Biochemist: The target is an ArsR family bacterial regulatory protein from Pseudomonadota: MSEKTTHPSVEEIELSAVLAALVDAKRRYIVQEFLKLEKGTERHCSAFNLNLSKATTSHHFRKLREAGLISQTDLGNRSVATLRYDDIEQRFPGLLALIANEDNDGVTS

The starting nanobody, numbered sequentially along its chain, is: QVQLQESGGGLVQPGGSLRLSCAASGSIASFESMGWYRQPPGKQREWVATILKQGYLHYADSVKGRFAISRDNAKNTVYLQMNDLKPEDTAVYYCNAVDKGVLSWGQGTQVTVSS

The predicted pose of the binder on its target:
Amino acid sequence: MSEKTTHPSVEEIELSAVLAALVDAKRRYIVQEFLKLEKGTERHCSAFNLNLSKATTSHHFRKLREAGLISQTDLGNRSVATLRYDDIEQRFPGLLALIANEDNDGVTS
Amino acid sequence: QVQLQESGGGLVQPGGSLRLSCAASGSIASFESMGWYRQPPGKQREWVATILKQGYLHYADSVKGRFAISRDNAKNTVYLQMNDLKPEDTAVYYCNAVDKGVLSWGQGTQVTVSS
């Protein structure tokens, strides 16, 4: 039985799920990197220089997707993601600004 | 608390342009973000555009390519340049800001696009 990729609708995005996804500093770093990009810019998960295994990286992206922070598109042998900026900003004005301005220097040092 | 005052709304015909201004009571250079939301008649408030402290710009799909957000730190003012206006752009436009983790809203300015 195959697993299907799930994304909550904008109305299904819950604050508790977003906060749970953002507890992890590497996931906050991923969001910070997306915030530097023009809205809708796709990134392969390997573009984030996380120094993690492929499996661990995929786990982080899955947590972000399930919370509604990113949208993932499966391209067969890889996937790309975009930040759901408008959905999060619609539901939780200002939340992404707080993430963007956090000092997160422990993640890549 | 930061106080925000919008101006520049009005009545404009389709295809026209308006520039909204939002003057802040504090130094906007240090704000985490400033942005614009709008509430069309009978609808929920919807996000329009944001400028982050670092200078990154984000726009809703419905306005991308037509609207431009900018700021003038010396005047403590953020702007929304609205071009090629359409009837669906009719709304009360609200400025907001995040400063020191506190979200503040302006009182709104009416934009009406009608022939």
């Amino acid at each position: 039985m195959s697993e299907k990729t799930t994304h909550p609708s904008v109305e299904e995005i819950e604050l508790s799920a977003v906060l749970a996804a953002l507890v992890d500093a590497k996931r906050r770093y991923i969001v910070q990197e997306f915030l530097k990009l023009e809205k809708g810019t796709e990134r392969h998960c390997s573009a984030f220089n996380l120094n993690l295994s492929k499996a661990t990286t995929s786990h982080h992206f899955r947590k972000l997707r399930e919370a509604g922070l990113i949208s993932q598109t499966d391209l067969g042998n890889r996937s790309v993601a975009t930040l759901r900026y408008d959905d999060i900003e619609q539901r939780f004005p200002g939340l992404l600004a707080l993430i963007a301005n956090e000092d997160n220097d422990g993640v890549t040092s | 608390q930061v106080q925000l005052q919008e101006s520049g709304g009005g009545l404009v015909q389709p295809g026209g342009s308006l520039r909204l201004s939002c003057a802040a009571s504090g130094s906007i250079a240090s704000f985490e973000s400033m942005g614009w939301y709008r509430q069309p008649p009978g609808k929920q408030r919807e996000w329009v555009a944001t400028i982050l402290k670092q200078g990154y710009l984000h726009y809703a799909d419905s306005v991308k390519g037509r609207f431009a957000i900018s700021r003038d730190n010396a005047k403590n003012t953020v702007y929304l340049q609205m071009n090629d206006l359409k009837p669906e752009d009719t709304a009360v436009y609200y400025c907001n800001a995040v400063d020191k983790g506190v979200l503040s809203w302006g009182q709104g300015t009416q934009v009406t696009v009608s022939s």

Structural biologist: Every structure and binding effect here is computed rather than measured.

Biochemist: Is the nanobody's CDR2 pair H58L and Y59W a predicted gain, loss or neutral change?

Structural biologist: A large predicted loss. H58 hydrogen-bonds to the target's L35 backbone and rests against L35 and Y85, while Y59 grazes K39. The candidate has no reliable docked structure. Leucine cannot make that bond, but the bulkier tryptophan may also matter.

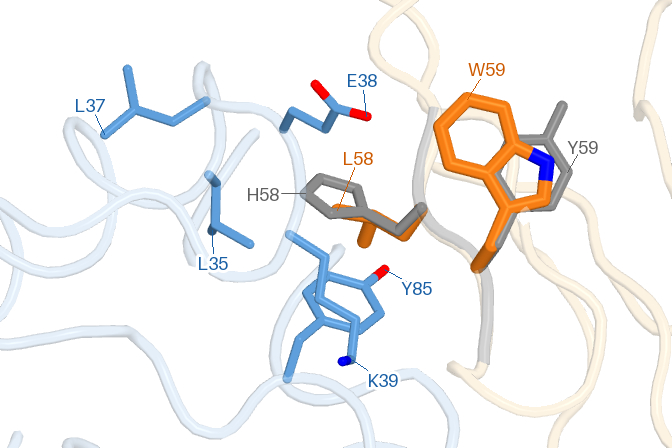
H58L and Y59W overlaid on the earlier pose near target L35, K39 and Y85, with old side chains gray, new ones orange and target residues blue. Here and below, any dashes link polar atoms that lie close in one sampled model; the description keeps to bonds found in a majority of the models.

Biochemist: What does Q54E, in CDR2, do to the modelled interaction?

Structural biologist: It loosens it greatly. Q54 hydrogen-bonds to the target's N101, which glutamate hardly reaches, and the binder's K53 also loses its packing there. An amide can both donate and accept hydrogen bonds, so a charged group that only accepts probably suits this spot less.

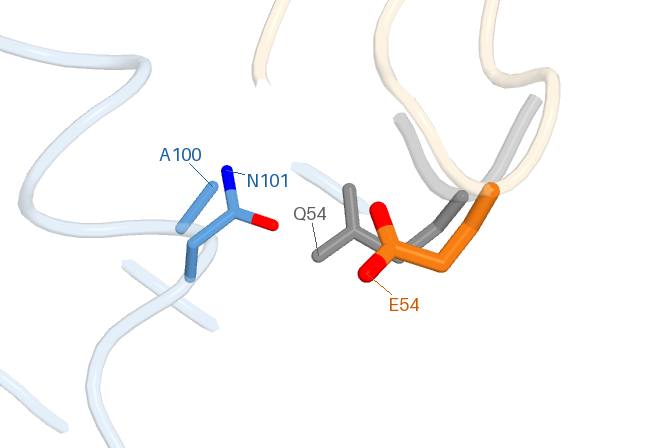
Q54E beside target A100 and N101.

Biochemist: What do S33K in CDR1 and L52N in CDR2 do to the complex's predicted strength?

Structural biologist: They weaken it sharply, leaving the binding arrangement uncertain. L52 lies against the target's L35 and A97, and S33 brushes A97. That nonpolar patch may suit neither an amide nor a long, charged side chain.

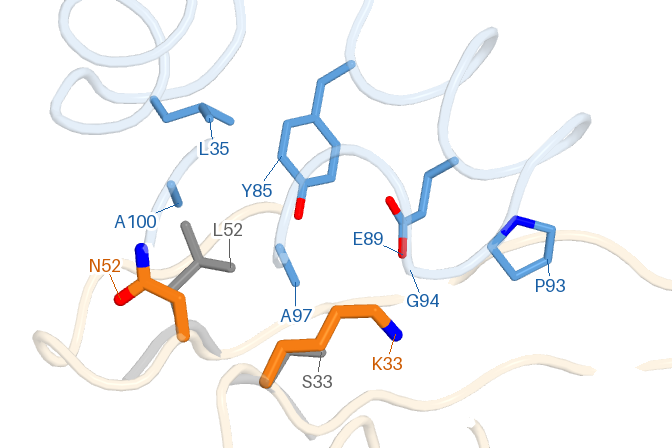
S33K and L52N overlaid on the earlier pose near target L35 and A97.

Biochemist: Do K53R in CDR2 and N96K in CDR3 reduce predicted affinity?

Structural biologist: Yes, severely. K53 leans on the target's N101, and N96 only skims P93. One mutation broadens a charged group and the other adds a charge, but without a dependable model of the complex I cannot separate their effects.

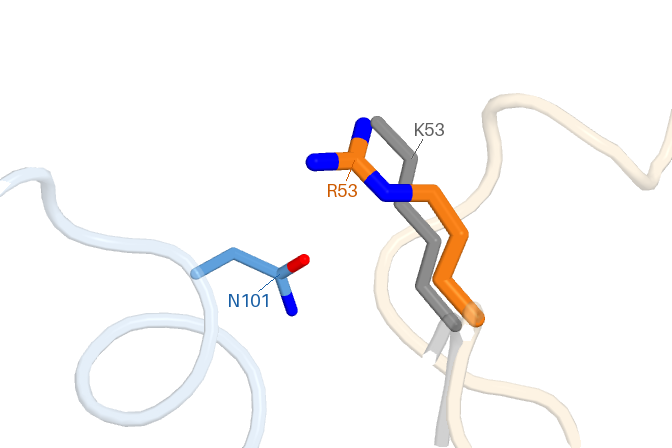
K53R overlaid on the earlier pose beside target N101.

Biochemist: What is the expected outcome of G101Y with L103G, both in CDR3?

Structural biologist: Probably much poorer binding, with no convincing placement on the target. Glycine cannot replace L103's packing against the target's P93, and tyrosine adds a large ring where G101 just grazes the target's L98. Either could be responsible.

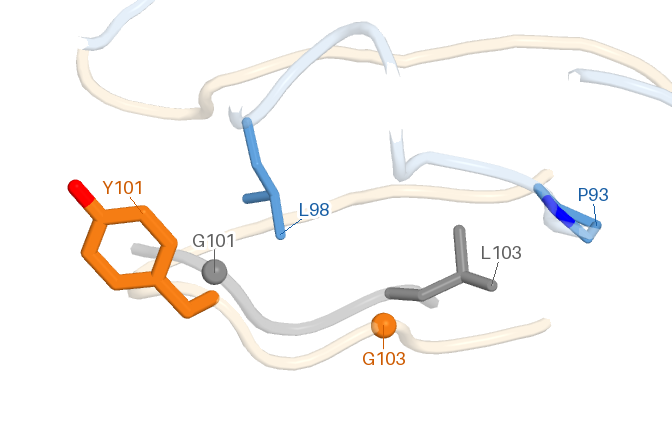
G101Y and L103G near target P93 and L98.

Biochemist: How would you label L57I with H58N, in CDR2?

Structural biologist: A predicted gain. Neither residue at position 57 keeps steady contact with the target. N58 trades histidine's contacts with the target's L35 for packing on K39 and a hydrogen bond to its backbone, while staying against Y85. The binder's Y59 gains a backbone hydrogen bond with K39 too, and its Y37 packs against E89, although K53 slips from N101.

The smaller polar side chain plausibly fits the target's loop better, though isoleucine could help indirectly. Both mutations carry forward into the running best.

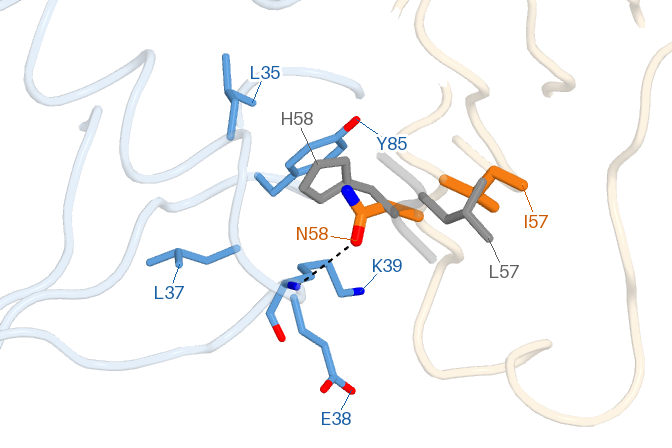
H58N and L57I near target L35, K39 and Y85.

Biochemist: What do Y56F in CDR2 and G101D in CDR3 do to the predicted interaction?

Structural biologist: They loosen it considerably. Phenylalanine keeps tyrosine's packing on the target's K36, and aspartate now presses against the target's L98. A charge beside leucine may be costly, but so may losing the hydroxyl or glycine's flexibility.

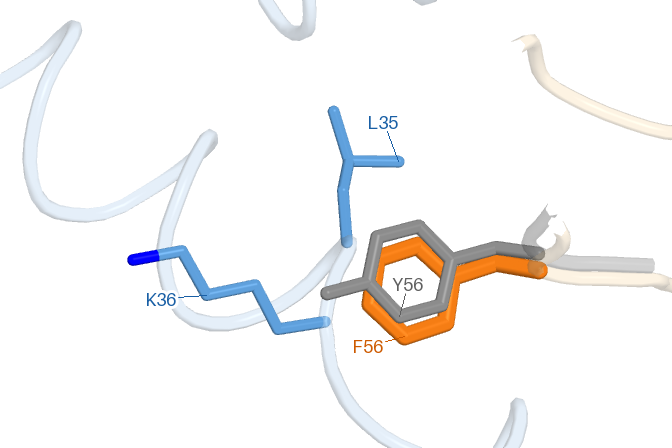
Y56F beside target L35 and K36.

Biochemist: How do S33T in CDR1 and K53R in CDR2 affect the complex?

Structural biologist: They are predicted to weaken it greatly, and no trustworthy arrangement emerges. In the running best, S33 and K53 only brush the target's A97 and N101, respectively. Both substitutions add bulk, so crowding is possible, but such light contacts explain little.

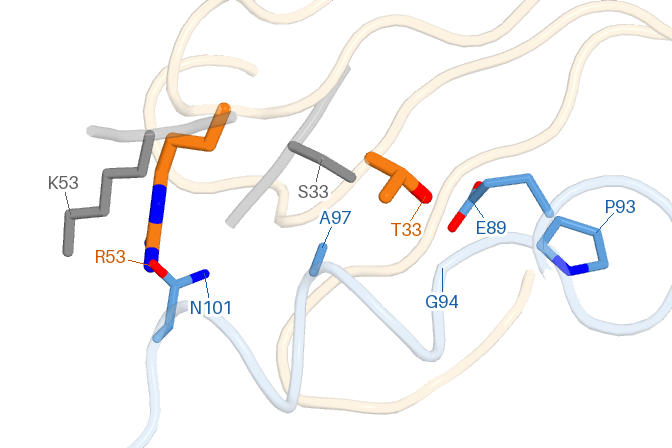
S33T and K53R near target A97 and N101.

Biochemist: Do T50W in CDR2 and N96H in CDR3 lower the computed affinity?

Structural biologist: Yes, by a lot, leaving the docking unresolved. T50 now hydrogen-bonds to the target's E89, while N96 sits at the edge of P93. Replacing threonine's small hydroxyl-bearing side chain with tryptophan may disrupt that fit, though histidine could contribute.

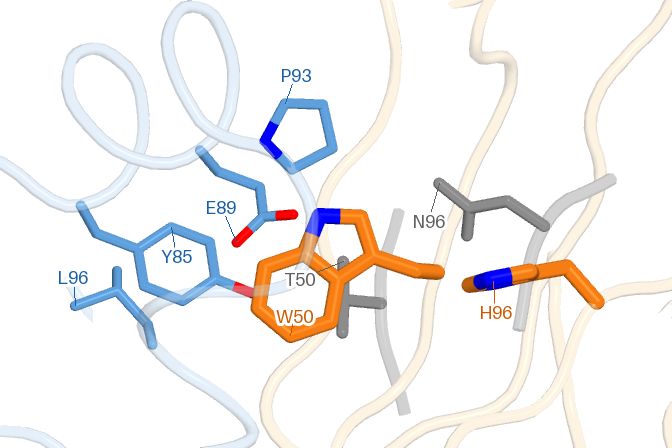
T50W and N96H near target Y85, E89 and P93.

Biochemist: What should we expect from L103A alone, in CDR3?

Structural biologist: Probably far weaker binding. L103 covers the target's P93, and with alanine the complex has no credible model. Since this is the only mutation, leucine's nonpolar reach toward the proline ring appears important, which also fits the candidate containing L103G.

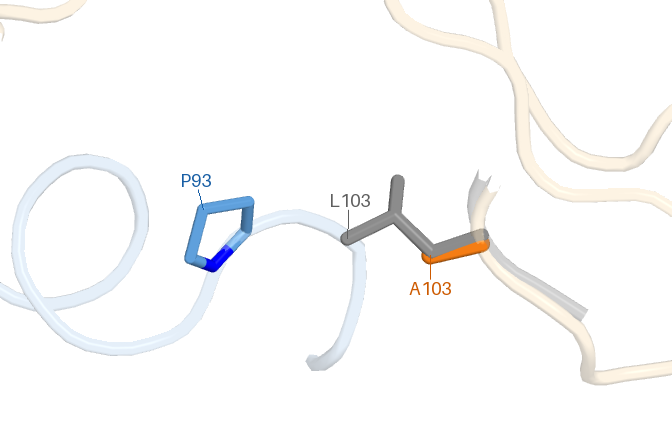
L103A beside target P93.

Biochemist: Is Y56H, in CDR2, a gain, a loss or neutral?

Structural biologist: About neutral in the prediction. Histidine exchanges tyrosine's packing on the target's K36 for a hydrogen bond to the L37 backbone, while the binder's N58 loses its bond to K39. The changes seem to balance, and the running best keeps tyrosine.

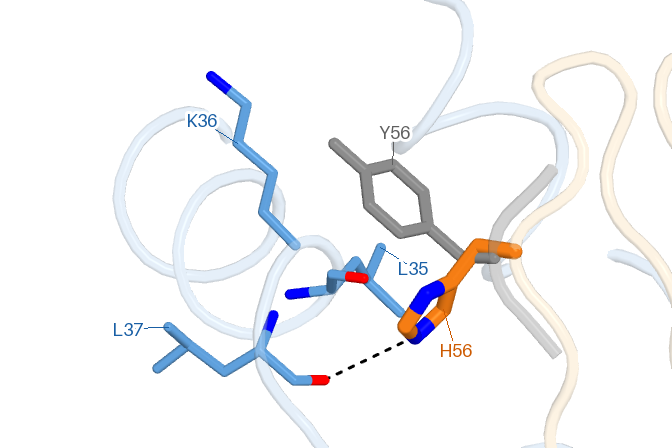
Y56H near target L35, K36 and L37.

Biochemist: What does Y56W do to the interaction?

Structural biologist: Nothing notable; the modelled interaction holds. The larger ring keeps the contact with the target's K36 and extends to L35, but N58 again loses its bond to K39. The extra packing brings no net advantage, so tyrosine stays.

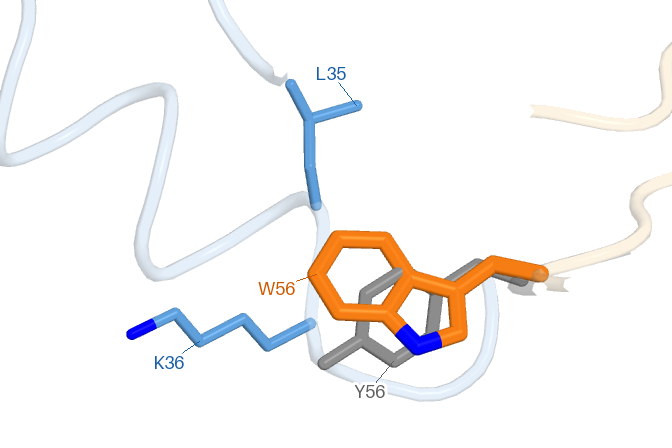
Y56W beside target L35 and K36.

Biochemist: What does S33G, in CDR1, do to the strength of the complex?

Structural biologist: It strengthens it greatly in the prediction. Glycine, like serine, hardly touches the target's A97. The difference appears in CDR3, where the binder's V98 now nestles against the target's A97 and L98. Removing a side chain probably lets these nonpolar surfaces close together, consistent with the poor showing of candidates carrying lysine or threonine here. S33G joins the running best.

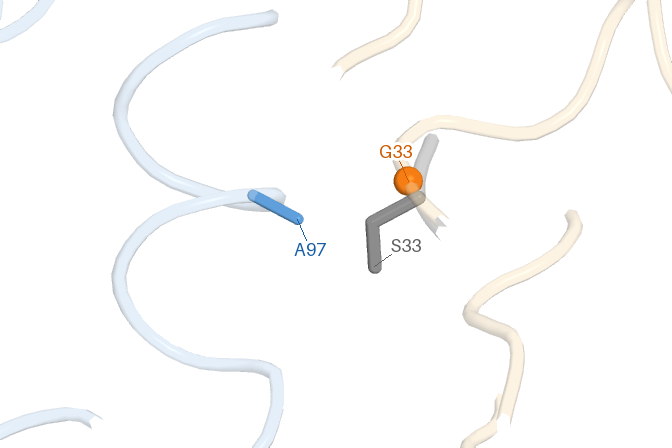
S33G beside target A97.

Biochemist: Do T50Y and Y59W, both in CDR2, reduce predicted affinity?

Structural biologist: Yes, substantially. Y50 gives up threonine's hydrogen bond to the target's E89 and merely skirts E89, G94 and A97. W59 preserves the backbone bond with K39. The binder's E32 gains packing on the target's L98, but its Y37 loses packing on E89 and its V98 on A97. I suspect the bulk at position 50, although neither mutation is tested alone.

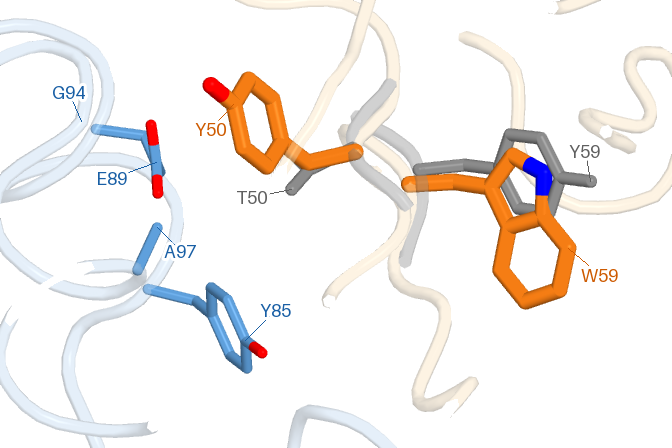
T50Y and Y59W near target Y85, E89, G94 and A97.

Biochemist: What is the expected outcome of Y56K, in CDR2?

Structural biologist: Probably much weaker binding. Like histidine, lysine swaps packing on the target's K36 for a bond to the L37 backbone. The binder's N58 switches its hydrogen bond from K39 to Y85, its Q54 loses one to the A100 backbone, and its V98 leaves A97. A flexible positive side chain near the target's lysines may unsettle the wider interface in a way the rings do not.

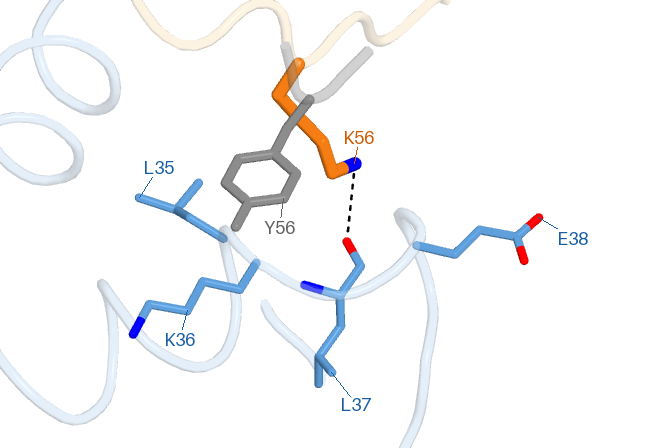
Y56K near target K36, L37 and E38.

Biochemist: How would you label L52D in CDR2 with G101Y in CDR3?

Structural biologist: A large predicted loss, without a reliable bound structure. Aspartate puts a charge where L52 meets the target's nonpolar A97, and tyrosine may crowd the target's L98, which G101 only grazes. Their individual effects remain unknown.

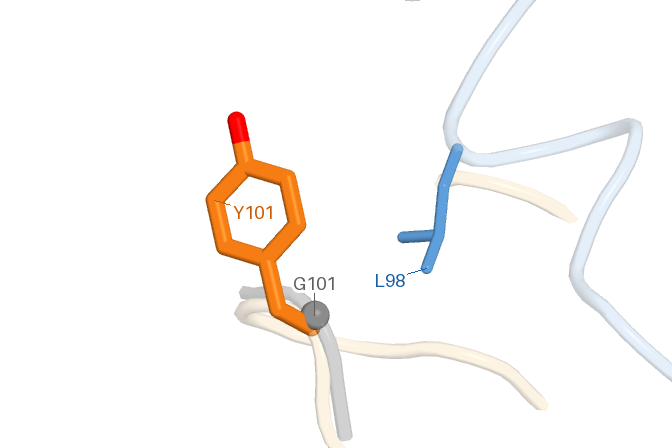
G101Y beside target L98.

Biochemist: Which design comes out best overall?

Structural biologist: The one carrying S33G, L57I and H58N, with a confidently modelled interface and far better predicted binding than the start. Its sequence is: QVQLQESGGGLVQPGGSLRLSCAASGSIASFEGMGWYRQPPGKQREWVATILKQGYINYADSVKGRFAISRDNAKNTVYLQMNDLKPEDTAVYYCNAVDKGVLSWGQGTQVTVSS

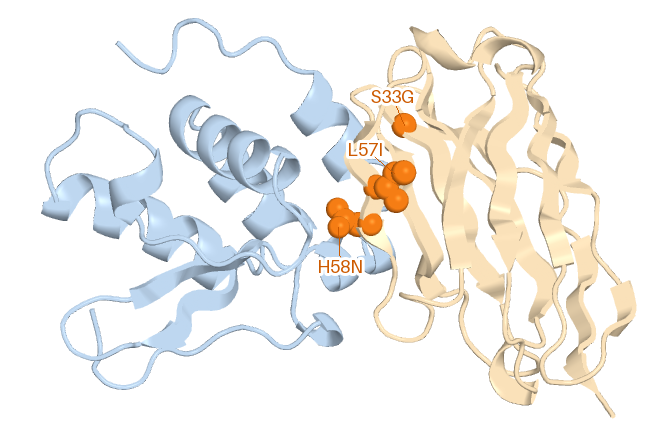
The final complex, with the target pale blue, the binder pale orange and side chains differing from the start as orange spheres.

Biochemist: What does this target want from a binder?

Structural biologist: The predictions favor nonpolar packing around the target's P93, A97 and L98, supplied by the binder's L103, W105, L52 and V98, with glycine at 33 apparently making room. Around that, they favor neutral hydrogen-bonding side chains: Q54 for the target's A100 and N101, T50 and Y37 for E89, and N58, introduced with I57, for the K39 backbone. Position 56 accepts tyrosine, histidine or tryptophan.

The framework contributes too, though no mutation tests it. W47 lies against the target's K39, Y85, D86 and E89, while D61 and K64 form salt bridges with the target's K39 and E38, respectively.

The clearest things to avoid in the binder are shortening L103, glutamate at 54 and lysine at 56. Large rings at 50, polar replacements for L52, arginine at 53, tryptophan at 59 and larger residues at 33, 96 or 101 also look unfavorable, but that evidence comes only from paired mutations.